# Fitting a helical minibinder to an NlpC/P60 domain

A binding site that mixes oily side chains with charged ones sets two tasks at once. The binder has to cover the nonpolar surface closely enough to displace water, and it has to leave the nearby charges with either a partner or access to solvent. The site here, on an NlpC/P60 domain-containing protein from Halarcobacter anaerophilus, is such a mixture: aliphatic and aromatic residues from helices, strands and loops, interspersed with lysines and acidic residues.

The target sequence is: MDFYNKWKGVKYKFGGDDRKGIDCSAFTQKVFKEKFDLDIPRTTRTQVKIGTTVKKSELELGDLIFFKTGRVDRHVGIYIGEGKFMHASIKGVKVTKLNKPFYKKAYWTSKRVIDQNPPYIASTTGI

The starting design, a minibinder of 65 residues, is: SKEELLEKIRISIKIISIVADVLAEYVARYNNARKKDKAELQGQIDFTLEEKNKLVAKLEELKAQ

In silico complex, binder last:
Amino acid sequence: MDFYNKWKGVKYKFGGDDRKGIDCSAFTQKVFKEKFDLDIPRTTRTQVKIGTTVKKSELELGDLIFFKTGRVDRHVGIYIGEGKFMHASIKGVKVTKLNKPFYKKAYWTSKRVIDQNPPYIASTTGI
Amino acid sequence: SKEELLEKIRISIKIISIVADVLAEYVARYNNARKKDKAELQGQIDFTLEEKNKLVAKLEELKAQ
């Protein structure tokens, strides 16, 4: 319920490096803050610079996937497994197949930001 | 490793939560929509529900390891 109400504030908005499209990077930023407590950059062009590059064949849940959707247009979504990603479009947040021809051709790179190691549990050994 | 498996389970639960919230929004829109808009919303509901069910099944596989 609370997360649902927060998604009402995620708008399609022309701005930044997401021109003519969807404010996809605001969606990923909001998801990472709300679900993973991680602050990531505001724009697609800055988000693509963070984390560790991941091969398409090694994608895991929560990885960011970046697309070149036009000459200047860039797009980002969140991998949700089985060759699918979640992203903000002008019609709202959608699940889409990576192998859909448009996104297959537009694929750029993928980045892993979510910590793959368990949380540090031996903090009492400190310095 | 067990620590890596537990982290995959935690991430999976969070992803399912995101998908479930999106599904709930589409259901709410459907309930308030005019007749002409219901078909598209029904399609979004059906697709999103199918994807959520697949994610839940994958989570159960992870838990069984």

Every structure and outcome here is a computational prediction, with no laboratory measurement behind it.

The binder meets the target with two helices. On helix 1, I11, I15, I18 and V22 form a nonpolar stripe against target residues including L61, I80, V31 and M86, while D21 makes a salt bridge with target K35. On helix 2, F47 rests on target V95, and E40 and E51 pair with target K91 and K84. Each trial is compared with the baseline, the best design up to that point.

## Trial 1: K to S at position 8 and E to V at position 25

For K to S at position 8 with E to V at position 25, the model expects binding to fall. On the baseline's helix 1, K8 grazes target E60 and E25 lies against target Y4. The variant cannot be placed reliably on the target. Serine removes a positive charge near an acid, and valine is short and a poor helix former, so either could be responsible. The starting design remains the baseline.

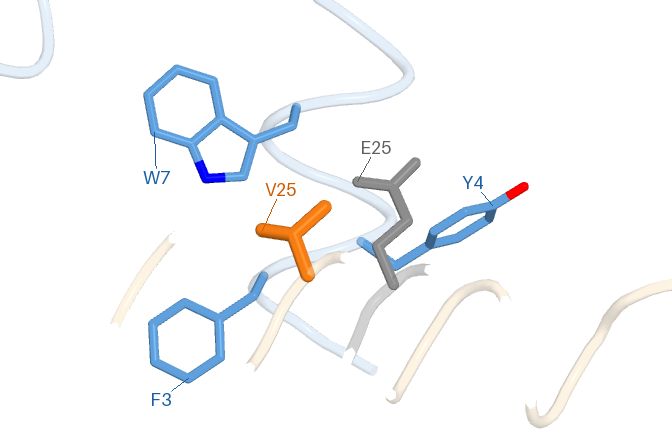
E to V at position 25, with the old side chain in gray, the new one in orange, and target F3, Y4 and W7 in blue. Dashes in these pictures mark polar contacts in a single prediction; the text follows the consensus of the predictions, so the two can differ.

## Trial 2: A to F at position 24

As for A to F at position 24, the binder is predicted to end up binding about as well as before. A24, on helix 1, only brushes target Y4, and the phenylalanine finds no lasting contact. Having aromatic target residues nearby is apparently not enough to give a new ring a partner. The edit is not kept.

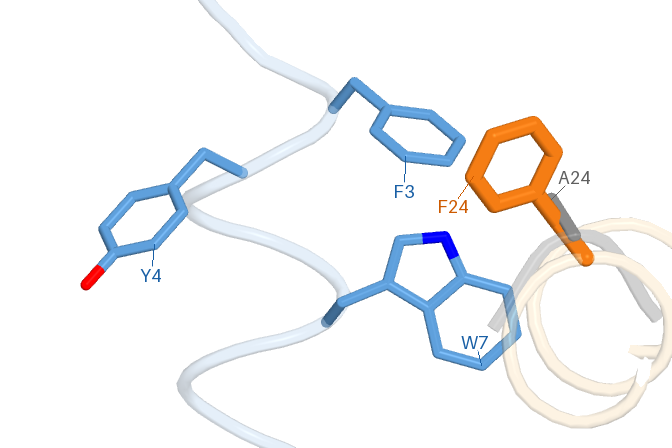
A to F at position 24, with target F3, Y4 and W7.

## Trial 3: I to E at position 18

With I to E at position 18, modelled engagement with the target likely fades. I18 sits within helix 1's nonpolar stripe, touching target V31, K35 and M86. No trustworthy arrangement emerges for the variant, but a carboxylate would plausibly pay to shed its water in such oily surroundings, even with a lysine close by. The baseline is unchanged.

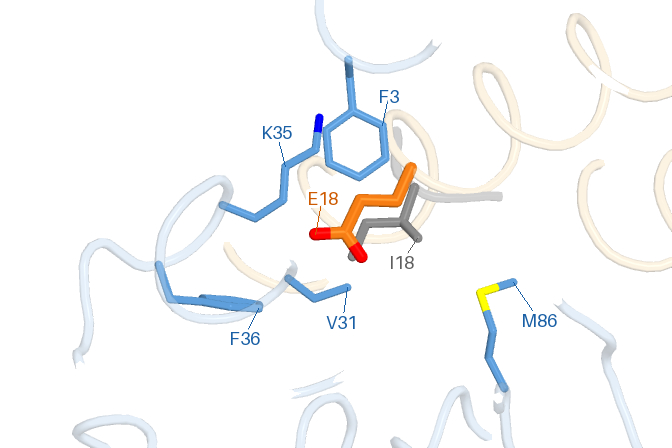
I to E at position 18, overlaid on the baseline's pose, with target F3, V31, K35, F36 and M86.

## Trial 4: D to S at position 21 and E to K at position 51

Against the baseline, the variant with D to S at position 21 and E to K at position 51 loses on predicted affinity. Binder D21 touches target F3 and pairs with K35, while binder E51 pairs with target K84. The variant's placement is uncertain. One edit removes a lysine's charged partner and the other reverses one, which could explain the loss, though their shares cannot be separated. Both are dropped.

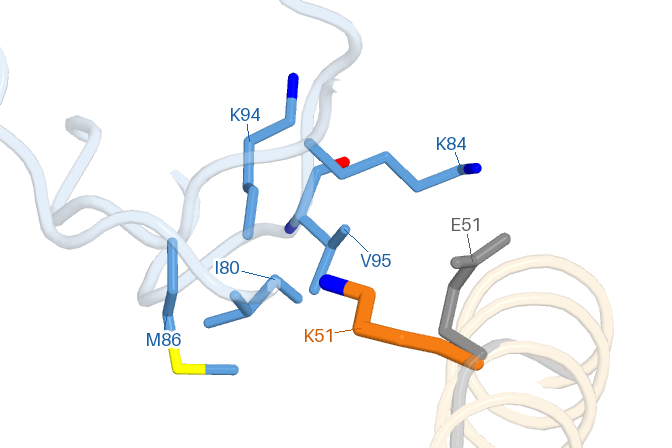
E to K at position 51, overlaid on the baseline's pose, with target I80, K84, M86, K94 and V95.

## Trial 5: E to R at position 7 and E to L at position 25

Once E to R at position 7 and E to L at position 25 are made, the binder is predicted to hold the target more tightly. Early in helix 1, E7 only skims target I114, D115 and Q116. R7 forms a salt bridge with target E60 and leans on D115, although it also approaches the like charge of target R112. Binder R10 gains a salt bridge to target D115 as well.

L25 touches target Y4 more lightly than E25 does. The contacts therefore suggest that better charge matching drives the gain, but neither edit is tested alone. Both enter the baseline.

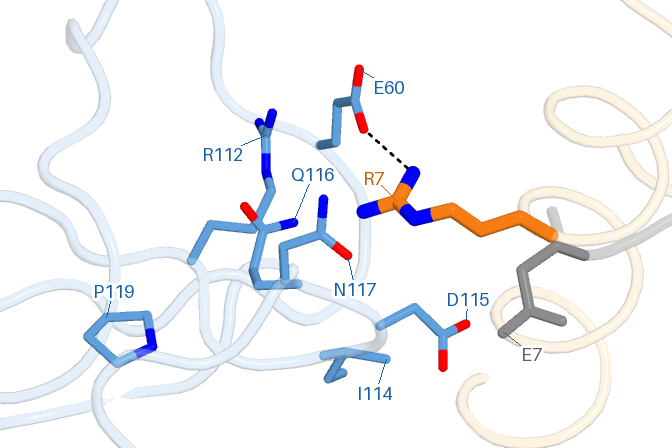
E to R at position 7, with target E60, R112, I114, D115 and Q116.

## Trial 6: K to H at position 14

For K to H at position 14, the model expects binding to drop. K14, on helix 1, hydrogen bonds to the backbone of target K35 and lies against K35 and F36. Histidine keeps the hydrogen bond and the F36 contact but loses the packing against K35. Its rigid ring may fit this spot less comfortably than a flexible chain. Lysine stays.

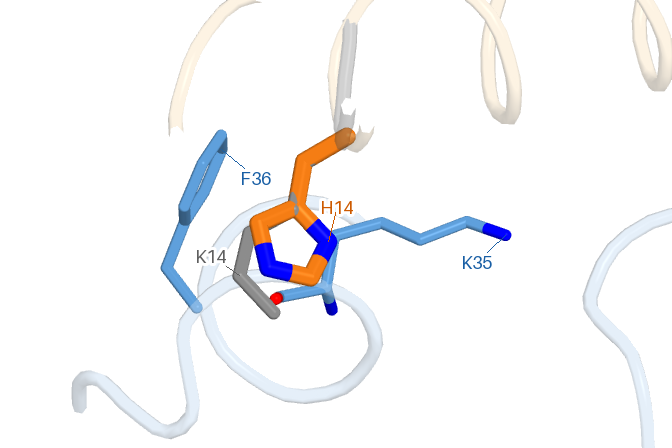
K to H at position 14, with target K35 and F36.

## Trial 7: K to D at position 14

As for K to D at position 14, the binder ends up binding far worse in the prediction. Whereas lysine contacts target K35 and F36, the aspartate variant has no dependable bound geometry. A short, negative side chain may be unwelcome beside a backbone carbonyl and an aromatic ring, and aspartate also tends to weaken helices. The edit is discarded.

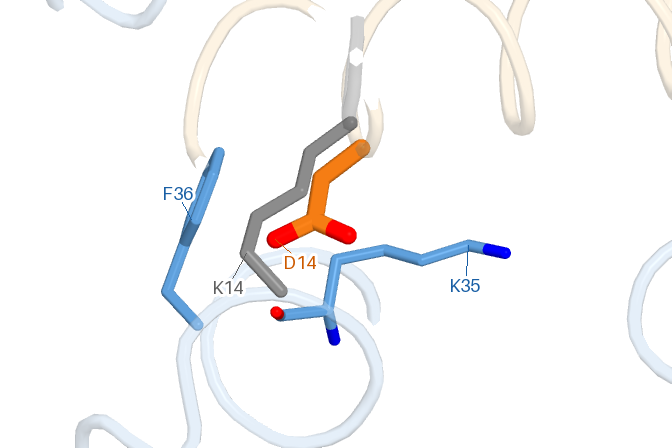
K to D at position 14, with target K35 and F36.

## Trial 8: I to W at position 11 and I to D at position 18

With I to W at position 11 and I to D at position 18, computed engagement likely fades sharply. Binder I11 nestles among target F36, L61 and I114, and binder I18 meets target V31 and K35. The model cannot settle on a complex for the variant. Tryptophan may crowd the first spot while aspartate buries a charge in the second, but neither effect is isolated. The baseline stands.

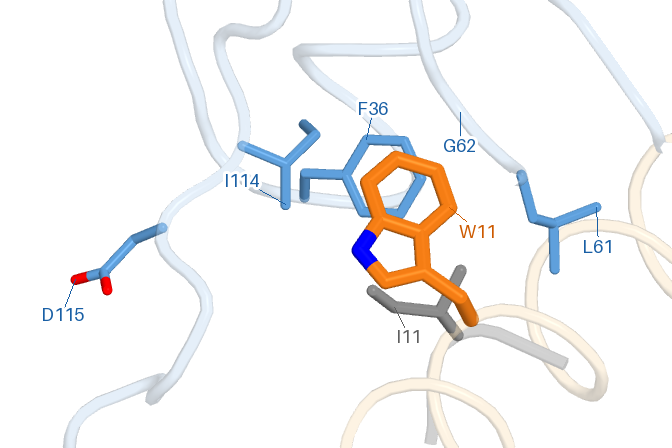
I to W at position 11, with target F36, L61, G62, I114 and D115.

## Trial 9: I to A at position 18

Against the baseline, I to A at position 18 wins on predicted affinity by a wide margin. Isoleucine touches target V31 and K35, whereas alanine touches K35 and M86. Contacts also shift farther along helix 1: binder L25 reaches target W7, binder Y26 meets target K94, and binder R29 hydrogen bonds to the backbone of target K91. Binder V19 and V22 both lose touch with target M86.

A reasonable inference is that isoleucine props the helix away from its best position, and that a methyl group lets it settle while keeping the surface nonpolar. A18 joins the baseline.

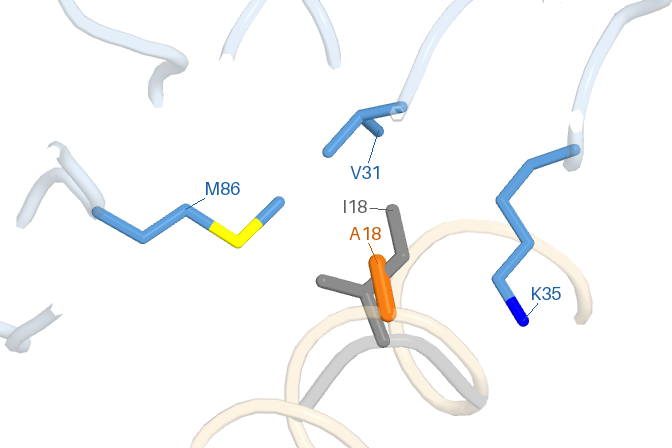
I to A at position 18, with target V31, K35 and M86.

## Trial 10: R to M at position 29

Once R to M at position 29 is made, the binder is expected to hold the target more loosely. Methionine cannot replace arginine's hydrogen bond to the backbone of target K91, and it finds no stable contact of its own. Binder Y26 also loses target K94, and binder I15 and L55 lose target L61. The arginine may anchor this end of helix 1, and it is retained.

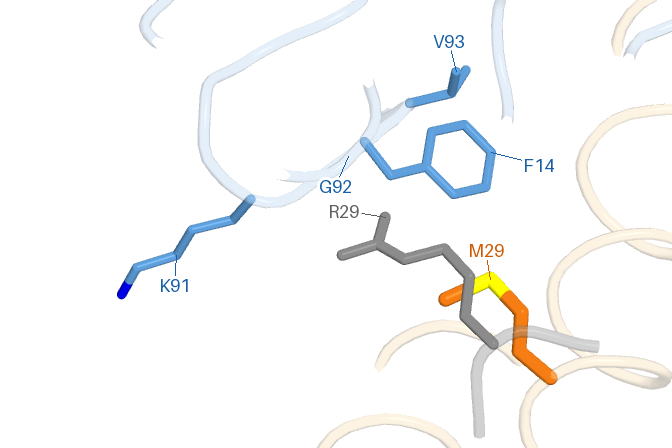
R to M at position 29, with target F14, K91, G92 and V93.

## Trial 11: K to G at position 14

For K to G at position 14, the model expects binding to hold. In this baseline, K14 rests against target K35 and F36 without its earlier hydrogen bond. Glycine scarcely reaches either residue, and binder I11 loses its contact with target F36. The lysine side chain thus seems to contribute little net binding here. With no predicted gain, the baseline keeps K14.

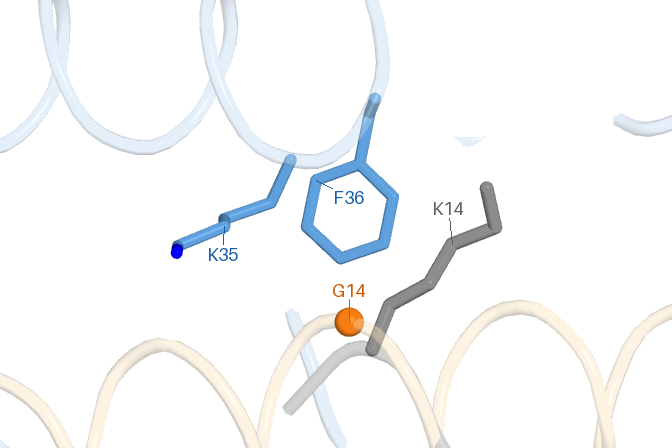
K to G at position 14, with target K35 and F36.

## Trial 12: A to W at position 18

As for A to W at position 18, the binder ends up with far worse predicted binding. Tryptophan keeps alanine's contacts with target K35 and M86 and adds F3, F27, V31, I78 and I80. Binder V19 and V22 regain target M86, but binder I11, S17 and V19 lose their packing against target F36, K35 and I80, respectively.

Touching more residues does not guarantee a better fit. The large ring probably acts as a wedge that disturbs the rest of the helix. Alanine stays.

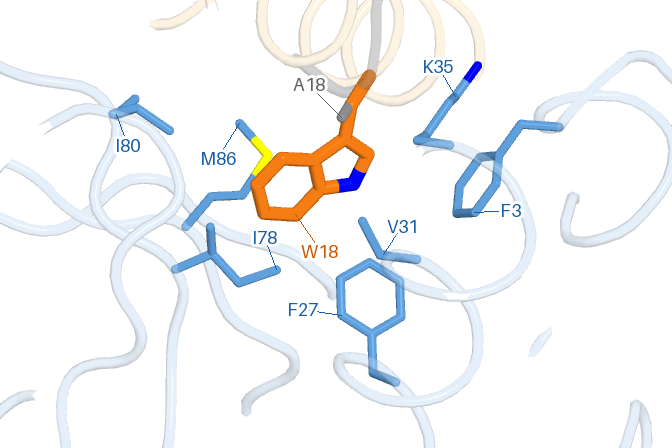
A to W at position 18, with target F3, F27, V31, K35, I78, I80 and M86.

## Trial 13: I to V at position 15 and E to K at position 51

With I to V at position 15 and E to K at position 51, modelled engagement likely weakens a great deal. Binder I15 fits against target F36, L61, G62 and I80, and binder E51 pairs with target K84. The variant yields no reliable complex. Valine may leave a gap, while lysine would face a like charge. Both variants carrying K51 fare poorly, but each includes another edit, so its role remains an inference. Neither edit is kept.

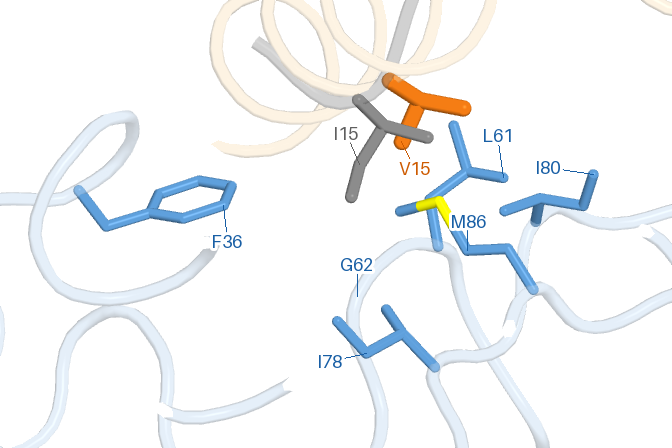
I to V at position 15, overlaid on the baseline's pose, with target F36, L61, G62, I78, I80 and M86.

## Trial 14: V to Y at position 19

Against the baseline, V to Y at position 19 loses heavily on predicted affinity. V19, on helix 1, touches target I80, and tyrosine extends to M86 as well. Its neighbors lose out, however: binder I15 parts from target L61 and G62, and binder A18 from target M86. Extra bulk again appears to unseat the middle of the helix. Valine remains.

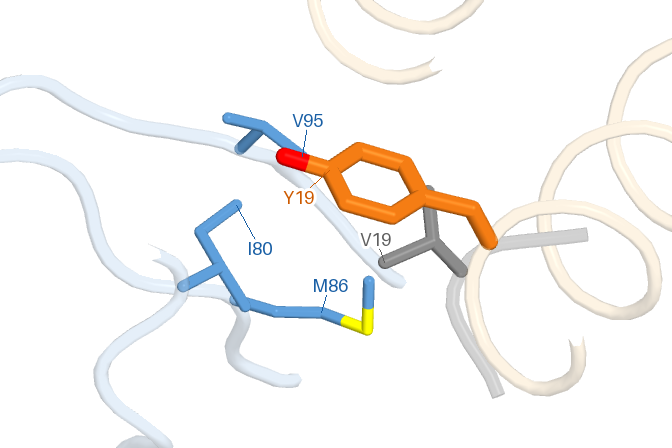
V to Y at position 19, with target I80, M86 and V95.

## Trial 15: K to Q at position 14

Once K to Q at position 14 is made, the binder is predicted to bind as before. Glutamine lies against target K35 and F36 just as lysine does. Together with the glycine result, this suggests that the position needs no positive charge, at least alongside binder A18. The baseline does not change.

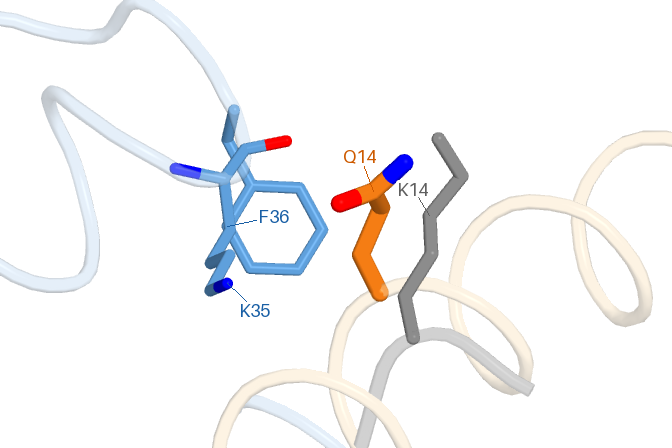
K to Q at position 14, with target K35 and F36.

## Trial 16: Y to T at position 26

For Y to T at position 26, the model expects binding to rise. Y26, on helix 1, lies across target V93 and K94, whereas threonine only grazes V93. Binder V22 regains target M86, and binder R7 shifts its packing from target D115 to Q116. Removing the ring may let the helix sit better, though these modest contact changes do not fully explain the gain. T26 is carried forward.

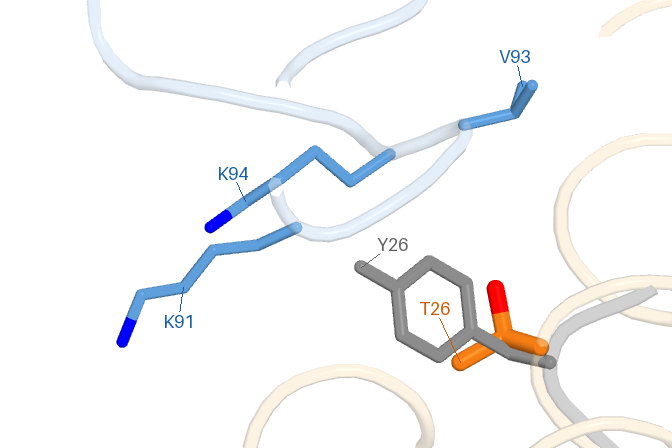
Y to T at position 26, with target K91, V93 and K94.

## Trial 17: D to F at position 21 and T to F at position 48

As for D to F at position 21 with T to F at position 48, the binder ends up binding far worse in the model. F21 reaches target F3 and W7 and removes a negative charge near target E34, but gives up the salt bridge to K35. On helix 2, T48 touches target V95, and F48 adds V93 and K94. Meanwhile binder I11, A18 and V22 lose target F36, M86 and K94, respectively. The missing ion pair, the added bulk or both could be responsible. Both edits are set aside.

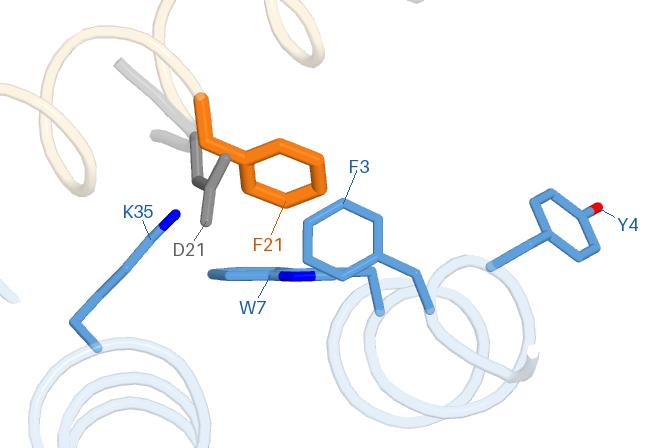
D to F at position 21, with target F3, Y4, W7 and K35.

## Trial 18: K to Y at position 58

With K to Y at position 58, predicted engagement likely remains steady. Late in helix 2, K58 makes only glancing contact with target E82. Tyrosine rests on target L61, and binder F47 picks up target T96. These added contacts bring no clear computed benefit, so the lysine stays.

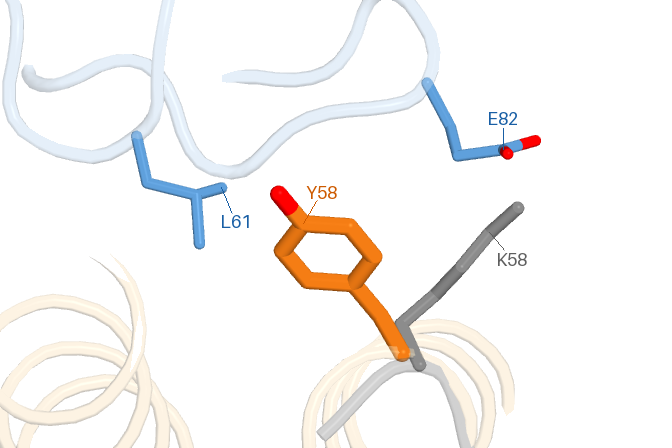
K to Y at position 58, with target L61 and E82.

## The final design

The best design is the baseline set in trial 16, which is predicted to bind far better than the start. It carries E to R at position 7, I to A at position 18, E to L at position 25 and Y to T at position 26.

Its sequence is: SKEELLRKIRISIKIISAVADVLALTVARYNNARKKDKAELQGQIDFTLEEKNKLVAKLEELKAQ

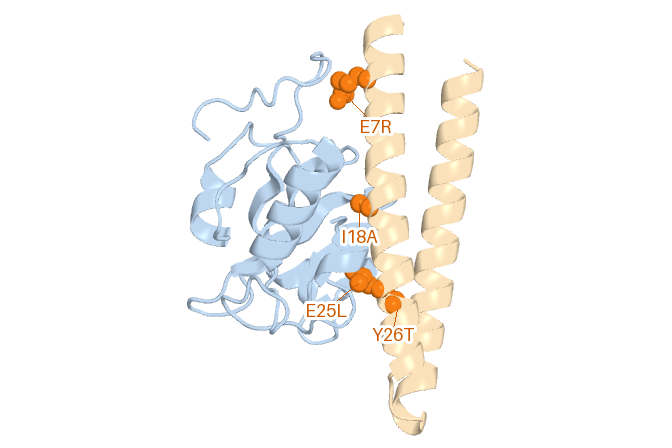
The final complex, with the target in pale blue, the binder in pale orange, and side chains that differ from the start as orange spheres.

## What this target wants from a binder

The predictions favor a nonpolar, low-profile face on helix 1. Binder I11 and I15 cover the patch around target F36, L61 and I80, while binder A18, V19 and V22 continue across target I80, M86 and V93. Alanine is the best residue tried at position 18, and valine at 19 and threonine at 26 each outperform tyrosine. Helix 2 adds packing from F47 and T48 at target V95, and from L55 at target L61 and I80.

Around that core, the predictions favor matched polar partners. Binder R29 hydrogen bonds to the backbone of target K91 and V93, and binder R7 pairs with target E60. Acids at binder positions 21, 40 and 51 meet target K35, K91 and K84. Of these, only R29 is tested by an edit made alone.

The things to avoid are bulky rings at binder positions 18 and 19, acids at 14 and 18, histidine at 14 and, more tentatively, removing the acids that face target lysines. Aromatic residues at 24 or 58 bring no predicted advantage. On this surface, the predictions favor side chains that leave their neighbors well seated, even when a larger one would touch more of the target.